An exposed protein strand poses a double chemical problem: its backbone offers hydrogen bonds that demand precise alignment, while its side chains mix greasy groups with polar ones that are costly to take out of water. The target here, a DUF3768 domain-containing protein from Alphaproteobacteria, presents such a strand among helices and loops. The binder is a nanobody. All structures and binding outcomes below are predictions, with no measured affinities behind them.

Target sequence: MDEDSVTKIRQLNDHARCNFADCQIVLTRAVQKLENLDCLFTQIQQFDVFTQANDPYGEHDFGSLRFAGETIFWKIDYYDLDRRNHSPDPSDPNVTARVLTIMLGEEY

Starting nanobody: QVQLQESGGGLVQAGGSLRLSCAASGIIPRVKGMAWYRQTPGKQRERIAIITLDGNISYVDSVKGRFTISRDDAKNTMYLQMNSLIPEDTAVYYCNLWILDGELLLLFWGRGTQVTVSS

Predicted structure:
């Protein structure tokens, strides 16, 4: 994947995460039980701790944070529009359905 | 694929009223609930009103008595009636929809509509 495609993917992922827009947000049952979910959503939207270790391909598609005594993971997956298979081109939103999943670290 | 479309935003003078609409398309809902959020730049997105499938309604204190959430199941549309608007109500307003799929909760947000209240 060339650098232009990675940059586009990162921009689309940042847009989806920062705005909760143009993606489907999914909460696992364990996350549903947490108090103050609006605060958790804000922390995910404001997440900016991307390093070579946790984001080696620069896509901004995964992160980890502490919330309410729990380790929370968030992850963006790229599906085709029917959500049956991987997207044929994650840099093209016209053929990609983005899903942002919020889960406990132990569920990953 | 679910799409949410907000409408009814705009510029209004303080003391005025607006009615926001949120139309859902592309779903045959097993909707658990619907909500309105708002966000000003640099601030946390705040859930201001919620209506559940069983008809329970809740508001944050800052909008109680001024805002009314409702829904029209026949039109797959949710509304936010906003009365007695004040400049502090200026924000982007987002509608939100909850669906259960097995044990997962799927949340859908619209792209937002700007409400600006001038003095």
């Amino acid at each position: 994947m060339d650098e232009d495609s990675v940059t586009k993917i990162r921009q689309l992922n940042d847009h989806a995460r920062c705005n909760f827009a143009d993606c489907q947000i999914v909460l696992t049952r364990a996350v549903q039980k947490l108090e103050n979910l609006d605060c958790l959503f804000t922390q995910i939207q404001q997440f900016d701790v991307f390093t070579q270790a946790n984001d080696p391909y620069g896509e901004h598609d995964f992160g980890s944070l502490r919330f309410a005594g729990e380790t929370i993971f968030w992850k963006i997956d790229y599906y085709d529009l029917d959500r049956r298979n991987h997207s044929p081109d994650p840099s093209d939103p016209n053929v990609t359905a983005r899903v942002l999943t919020i889960m406990l670290g132990e569920e990953y | 694929q679910v799409q949410l479309q907000e409408s009814g935003g705009g510029l209004v003078q303080a003391g005025g009223s607006l009615r926001l609409s949120c139309a859902a398309s592309g779903i045959i809902p097993r909707v658990k609930g619907m909500a309105w959020y708002r966000q000003t730049p640099g601030k946390q997105r705040e859930r201001i009103a919620i209506i559940t499938l069983d008809g329970n309604i809740s508001y944050v204190d800052s909008v109680k008595g001024r805002f009314t959430i409702s829904r029209d199941d026949a039109k797959n549309t949710m509304y936010l009636q906003m009365n007695s608007l004040i400049p502090e109500d200026t924000a982007v307003y987002y509608c939100n929809l909850w669906i259960l799929d097995g044990e997962l909760l799927l949340l859908f947000w619209g792209r937002g509509t700007q409400v600006t209240v001038s003095s």

Residues are numbered sequentially along each chain, without an antibody numbering scheme. In the starting model, the binder's CDR3 loop runs along the target strand, with binder L105 and L107 making backbone hydrogen bonds to target L27 and I25, respectively. Framework residues add contacts nearby. Each trial makes one or more swaps in the current lead, the best-ranked binder up to that point.

Trial 1 makes L100R/L106N in CDR3. Binder L100 only grazes target Q32, while L106 rests against target Q24 and V26. The variant scores above the starting design and becomes the current lead. R100 now hydrogen bonds to target Q32, and N106 to target Q24, giving up the V26 contact. Offering these glutamines polar partners probably helps, though neither swap can be credited separately.

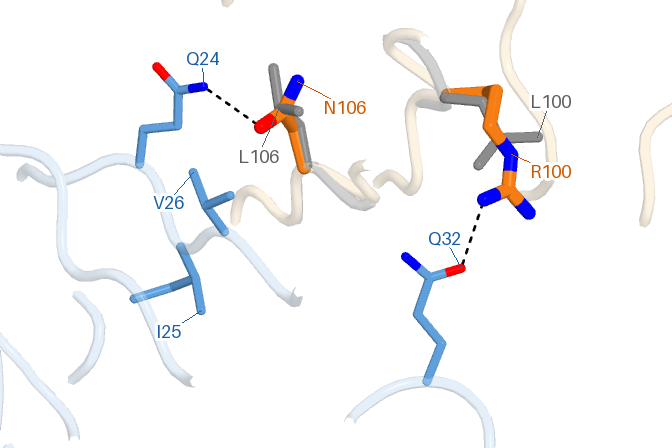
L100R/L106N beside target Q24, I25, V26 and Q32, with old side chains in gray, new ones in orange and target residues in blue. In every panel, a dashed line is a polar contact in that particular model; the text counts only contacts that most of the models share.

Trial 2 tries E103V/F108W. Binder E103 lies against target R29 and forms a salt bridge with it, while its backbone hydrogen bonds to target Q32; binder F108 touches target Q24. The pair ranks far lower than the current lead and is dropped. No reliable binding geometry emerges. Valine cannot keep the salt bridge and tryptophan needs more room, so either could be responsible.

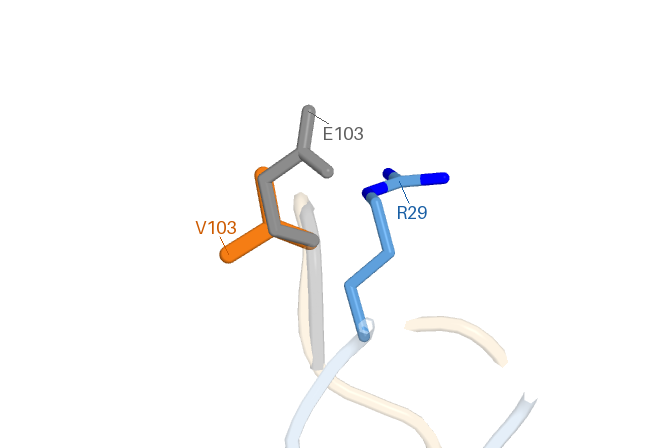
E103V with target R29.

Trial 3 introduces L107F/F108L. Besides its backbone bond, binder L107 nestles among target I25, L27 and F41, and its neighbor F108 meets target Q24. This variant is predicted to bind far worse and is discarded. Its placement is uncertain, but a rigid ring at 107 may fit poorly in a hydrophobic patch that accommodates leucine.

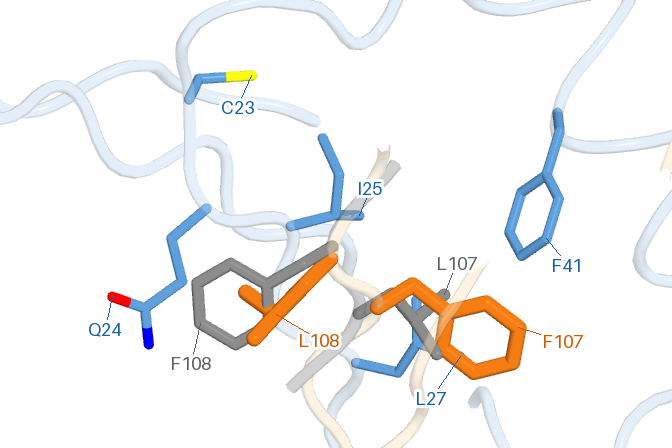
L107F/F108L superimposed on the earlier design's pose, with target C23, Q24, I25, L27 and F41.

In trial 4, L105S/L107Y changes both binder residues that pair with the target backbone. The L105 side chain contacts target L27 and Q32, and L107 covers the hydrophobic patch. The design comes out far behind in the prediction and is set aside. With no dependable complex to inspect, one can only infer that serine supplies too little nonpolar surface, tyrosine too much bulk, or both.

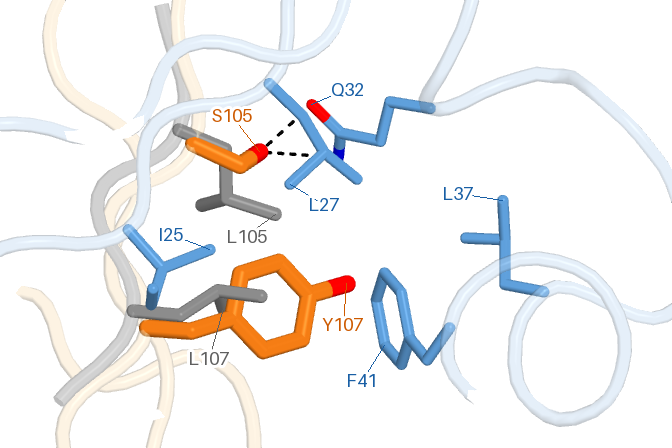
L105S/L107Y among target I25, L27, Q32, L37 and F41.

Trial 5 makes K32N in CDR1, where the binder's lysine has no persistent contact with the target. The variant scores far above the current lead and replaces it. The asparagine has no lasting target contact either, and a hydrogen bond between binder Y37 and target D38 disappears. The contacts do not explain the gain; an effect on loop shape or overall charge is possible.

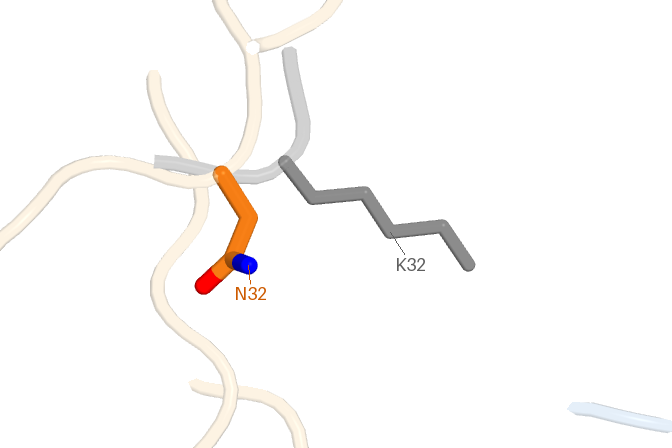
K32N, with no target residue near enough to draw.

Trial 6 combines L104T/L107F. Binder L104 lies over target V26 and T28, and L107 over target I25, L27 and F41. The combination is predicted to be strongly deleterious and is not kept. The model cannot place it with confidence. Phenylalanine at 107 is again a suspect, although threonine also offers the strand less hydrophobic surface.

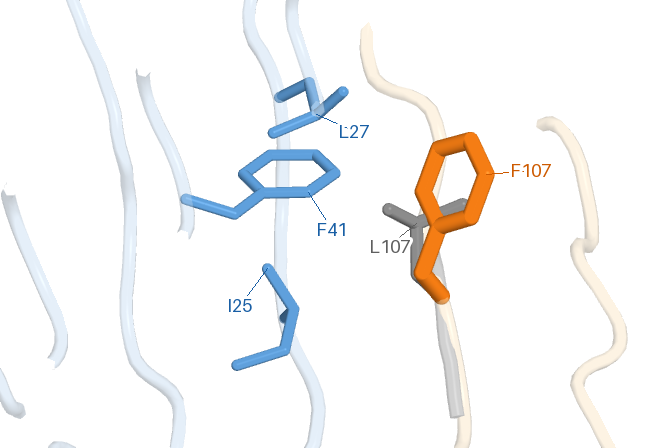
L107F overlaid on the earlier design's pose, with target I25, L27 and F41.

Trial 7 tests R100Q/F108D. Binder R100 hydrogen bonds to target Q32 but sits near the similarly charged target R29; binder F108 leans on target Q24. The variant ranks much lower, so the current lead stands. Its bound arrangement is unresolved. Any relief of charge repulsion may be outweighed by losing the arginine's hydrogen bond or by replacing an aromatic ring with a small, charged group.

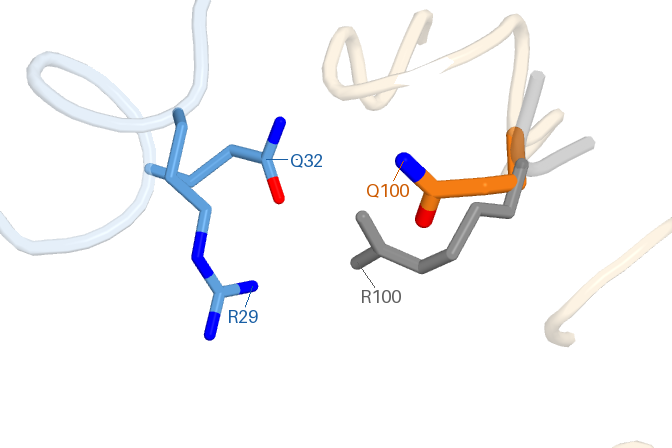
R100Q placed on the earlier design's pose, beside target R29 and Q32.

Trial 8 makes L104Q/F108Y, replacing the binder leucine that covers target V26 and T28 and the phenylalanine next to target Q24. It scores far below the current lead and is rejected. No trustworthy contacts can be read from the model. Glutamine is plausibly a poor partner for the target's valine, but the added hydroxyl at 108 could also contribute.

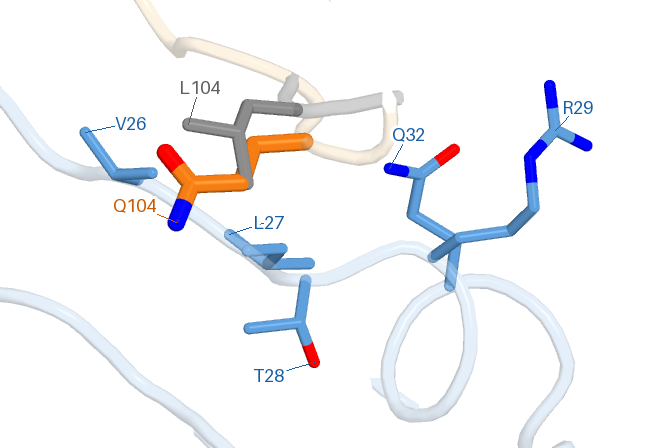
L104Q near target V26, L27, T28, R29 and Q32.

Trial 9 applies L107Q/F108L to the binder residues that meet the hydrophobic patch and target Q24, respectively. Predicted binding is far worse, and neither swap is retained. The complex has no well-defined geometry. Burying a glutamine amide against target I25, L27 and F41 would probably cost hydrogen bonds to water that those side chains cannot replace.

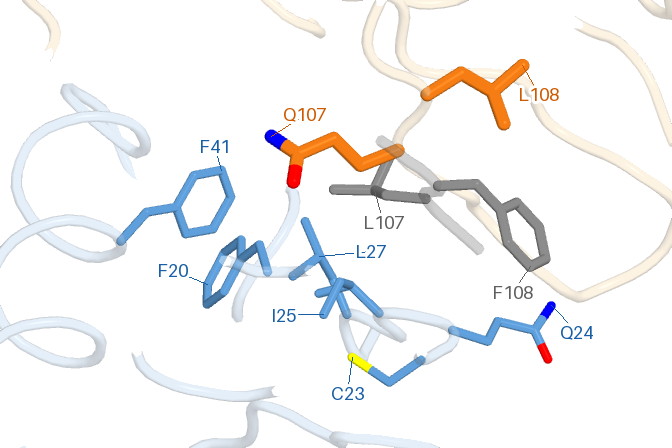
L107Q/F108L with target F20, C23, Q24, I25, L27 and F41.

Trial 10 pairs L105F/F108Q. Binder L105 sits against target L27 and Q32, and F108 against target Q24. The pair falls far behind in the prediction and goes no further. It yields no convincing docked structure. Extra bulk at 105 and loss of the ring at 108 are both possible causes, which this trial cannot separate.

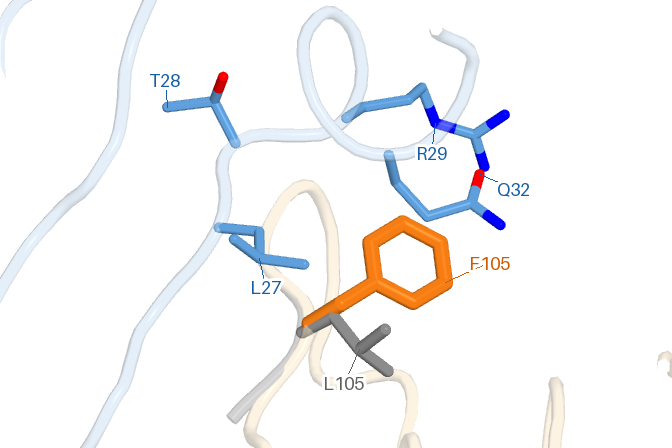
L105F beside target L27, T28, R29 and Q32.

Trial 11 turns to CDR2 with N56S, at a binder position with no sustained target contact. The swap is predicted to be about neutral, and the current lead keeps its asparagine. Serine does not engage the target either, consistent with a position that tolerates either small polar residue.

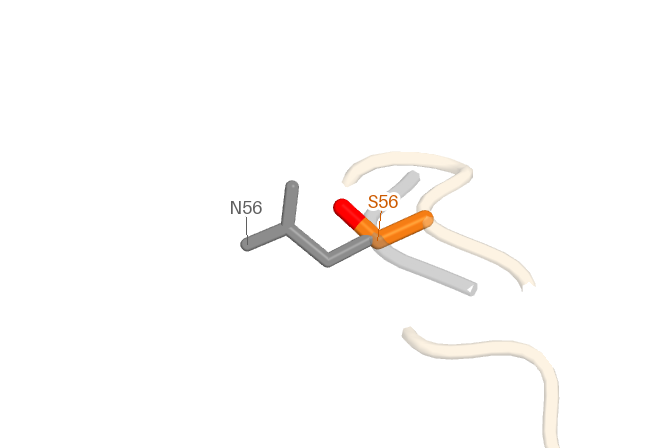
N56S, with no target residue within drawing range.

Trial 12 makes E103Y/L107F. Binder E103 touches target R29 and hydrogen bonds through its backbone to target Q32, while L107 pairs with target I25 and covers the hydrophobic patch. The variant ranks lower and is not adopted. The binder now sits differently: Y103 makes a backbone bond with target L27, and F107 contacts target F20 and F41, losing the bond to I25. This shift suggests that the original strand alignment does not readily accommodate the two rings.

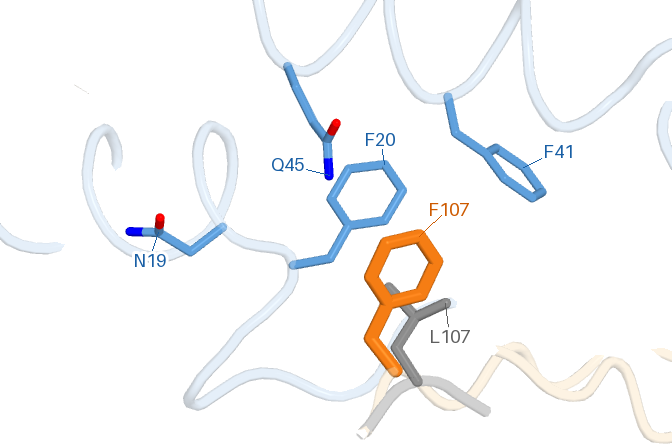
L107F with the old binder superimposed on the new pose, near target N19, F20, F41 and Q45.

Trial 13 adds a methyl group in CDR1 through G33A. The binder's glycine makes no regular contact with the target. The variant scores below the current lead, so glycine stays. Alanine gains no steady contact, leaving the result unexplained at the interface; the binder may need glycine's small size or backbone freedom here.

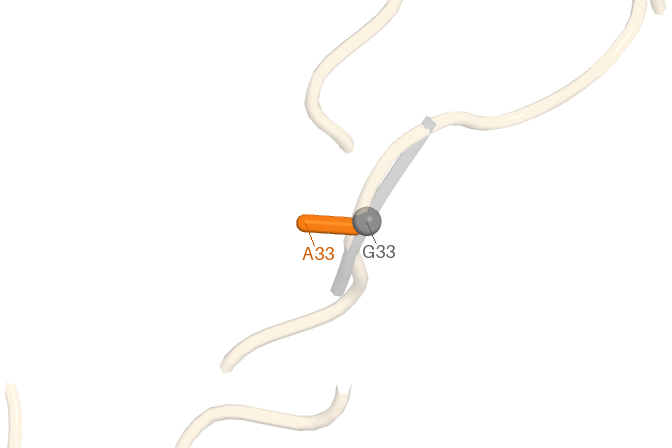
G33A, with no target residue close enough to show.

Trial 14 tests L105F alone. Binder L105 pairs with the backbone of target L27 and touches both that residue and target Q32. The swap is predicted to be strongly deleterious and is dropped. The binder can no longer be positioned reliably, perhaps because the ring crowds the paired backbones. L105F is thus enough to produce a large loss like that of trial 10, which leaves the effect of F108Q unknown.

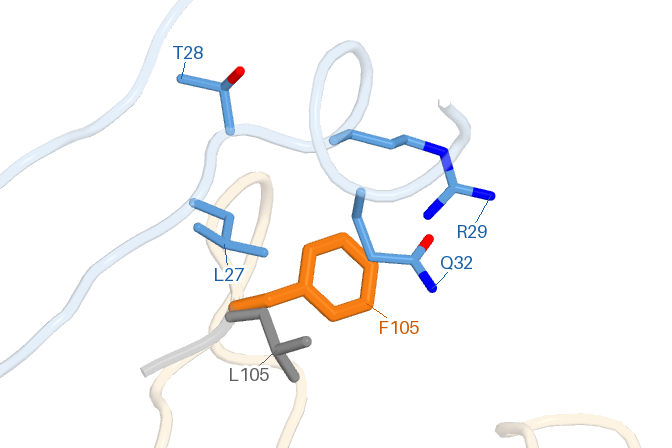
The single swap L105F with target L27, T28, R29 and Q32.

Trial 15 makes L107V, shortening the binder side chain that reaches target I25, L27 and F41. It is predicted to bind worse, and leucine remains. V107 preserves the backbone bond and the contacts with target I25 and L27 but no longer reaches F41. That lost contact probably accounts for the decline, even though binder Y37 regains its contact and hydrogen bond with target D38.

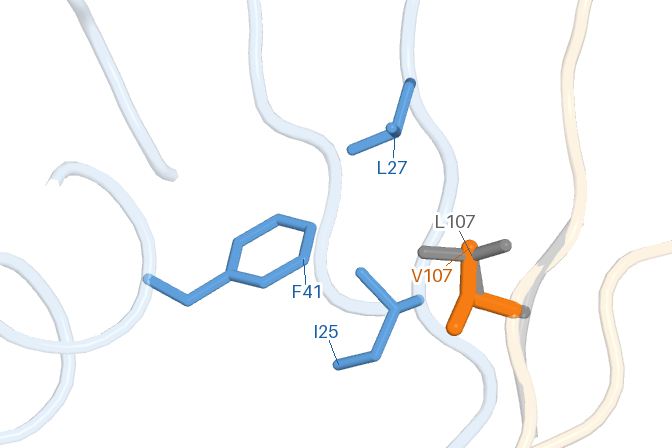
L107V against target I25, L27 and F41.

Trial 16 tries L104I/L105V. Binder L104 contacts target V26 and T28, and L105 contacts target L27 and Q32. The design ranks far lower and is abandoned. Its binding mode is uncertain. Both replacements are hydrophobic but branch closer to the backbone than leucine, suggesting that shape matters here as well as greasiness.

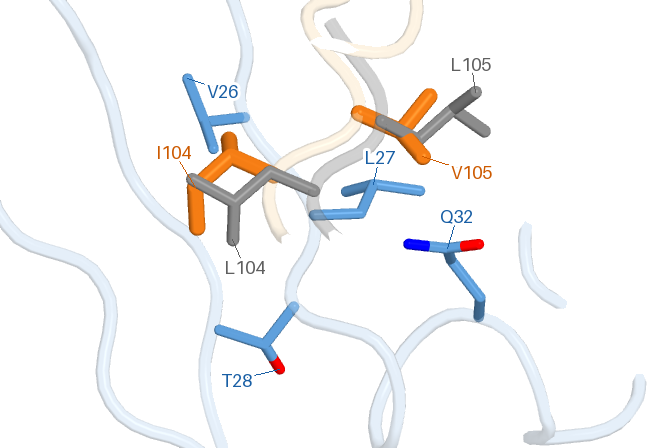
L104I/L105V overlaid on the earlier design's pose, with target V26, L27, T28 and Q32.

Trial 17 combines G33A/L104D. Binder G33 has no stable target contact, whereas L104 rests on target V26 and T28. The variant scores far below the current lead and is discarded. No credible complex is found. Since G33A alone costs less, aspartate probably adds to the damage by placing a charge against the nonpolar target V26.

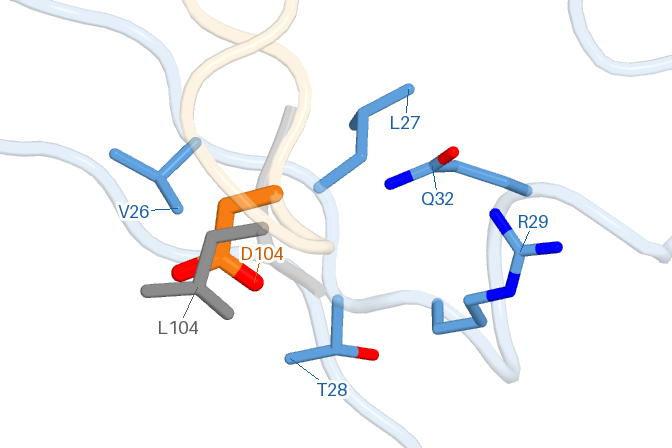
L104D near target V26, L27, T28, R29 and Q32.

Trial 18 makes M34V/W98Q, in the binder's CDR1 and CDR3. Neither original residue consistently touches the target. The pair comes out ahead in the prediction and becomes the current lead. The new residues also lack steady target contacts, but binder R47 gains a backbone hydrogen bond to target D38. An indirect adjustment of the binder's fit is plausible, with each swap's share unknown.

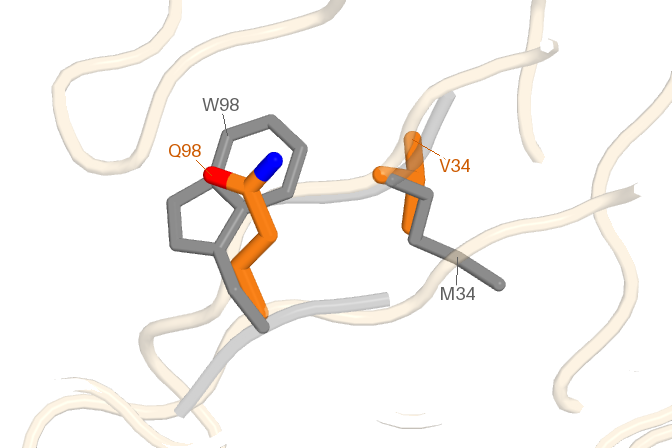
M34V/W98Q, with no target residue near enough to appear.

The best design overall carries K32N/M34V/W98Q/L100R/N106 in place of the starting residues, that last change being the L106N of trial 1. It ranks far higher than the starting nanobody, and its interface is modelled with confidence.

Final sequence: QVQLQESGGGLVQAGGSLRLSCAASGIIPRVNGVAWYRQTPGKQRERIAIITLDGNISYVDSVKGRFTISRDDAKNTMYLQMNSLIPEDTAVYYCNLQIRDGELLNLFWGRGTQVTVSS

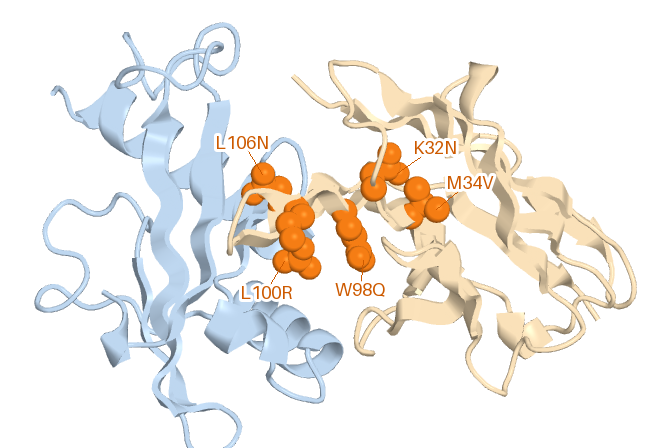
The whole final complex, with the target in pale blue, the binder in pale orange and side chains that differ from the start as orange spheres.

The predictions favor a CDR3 that pairs with the backbone of target I25 and L27 and carries leucines at 104, 105 and 107. Binder L104 covers target V26 and T28, L105 meets target L27 and Q32, and L107 reaches target L27 and F41. Single swaps argue against phenylalanine at 105 and valine at 107. The case for binder L104, for F108 against target Q24, and for the acidic E103 beside target R29 rests on paired swaps and is less certain.

Around this core, the favored design gives target Q32 and Q24 hydrogen-bonding partners in binder R100 and N106. Its framework contacts, though untested by swaps, include aromatic W109 against target F20, I25 and F41, and a salt bridge from R111 to target D22. Away from direct contact, the predictions prefer binder N32, G33 and the V34/Q98 pair. They disfavor designs that trade the three central leucines for aromatic, polar, charged or beta-branched side chains: every such variant tried ranks lower.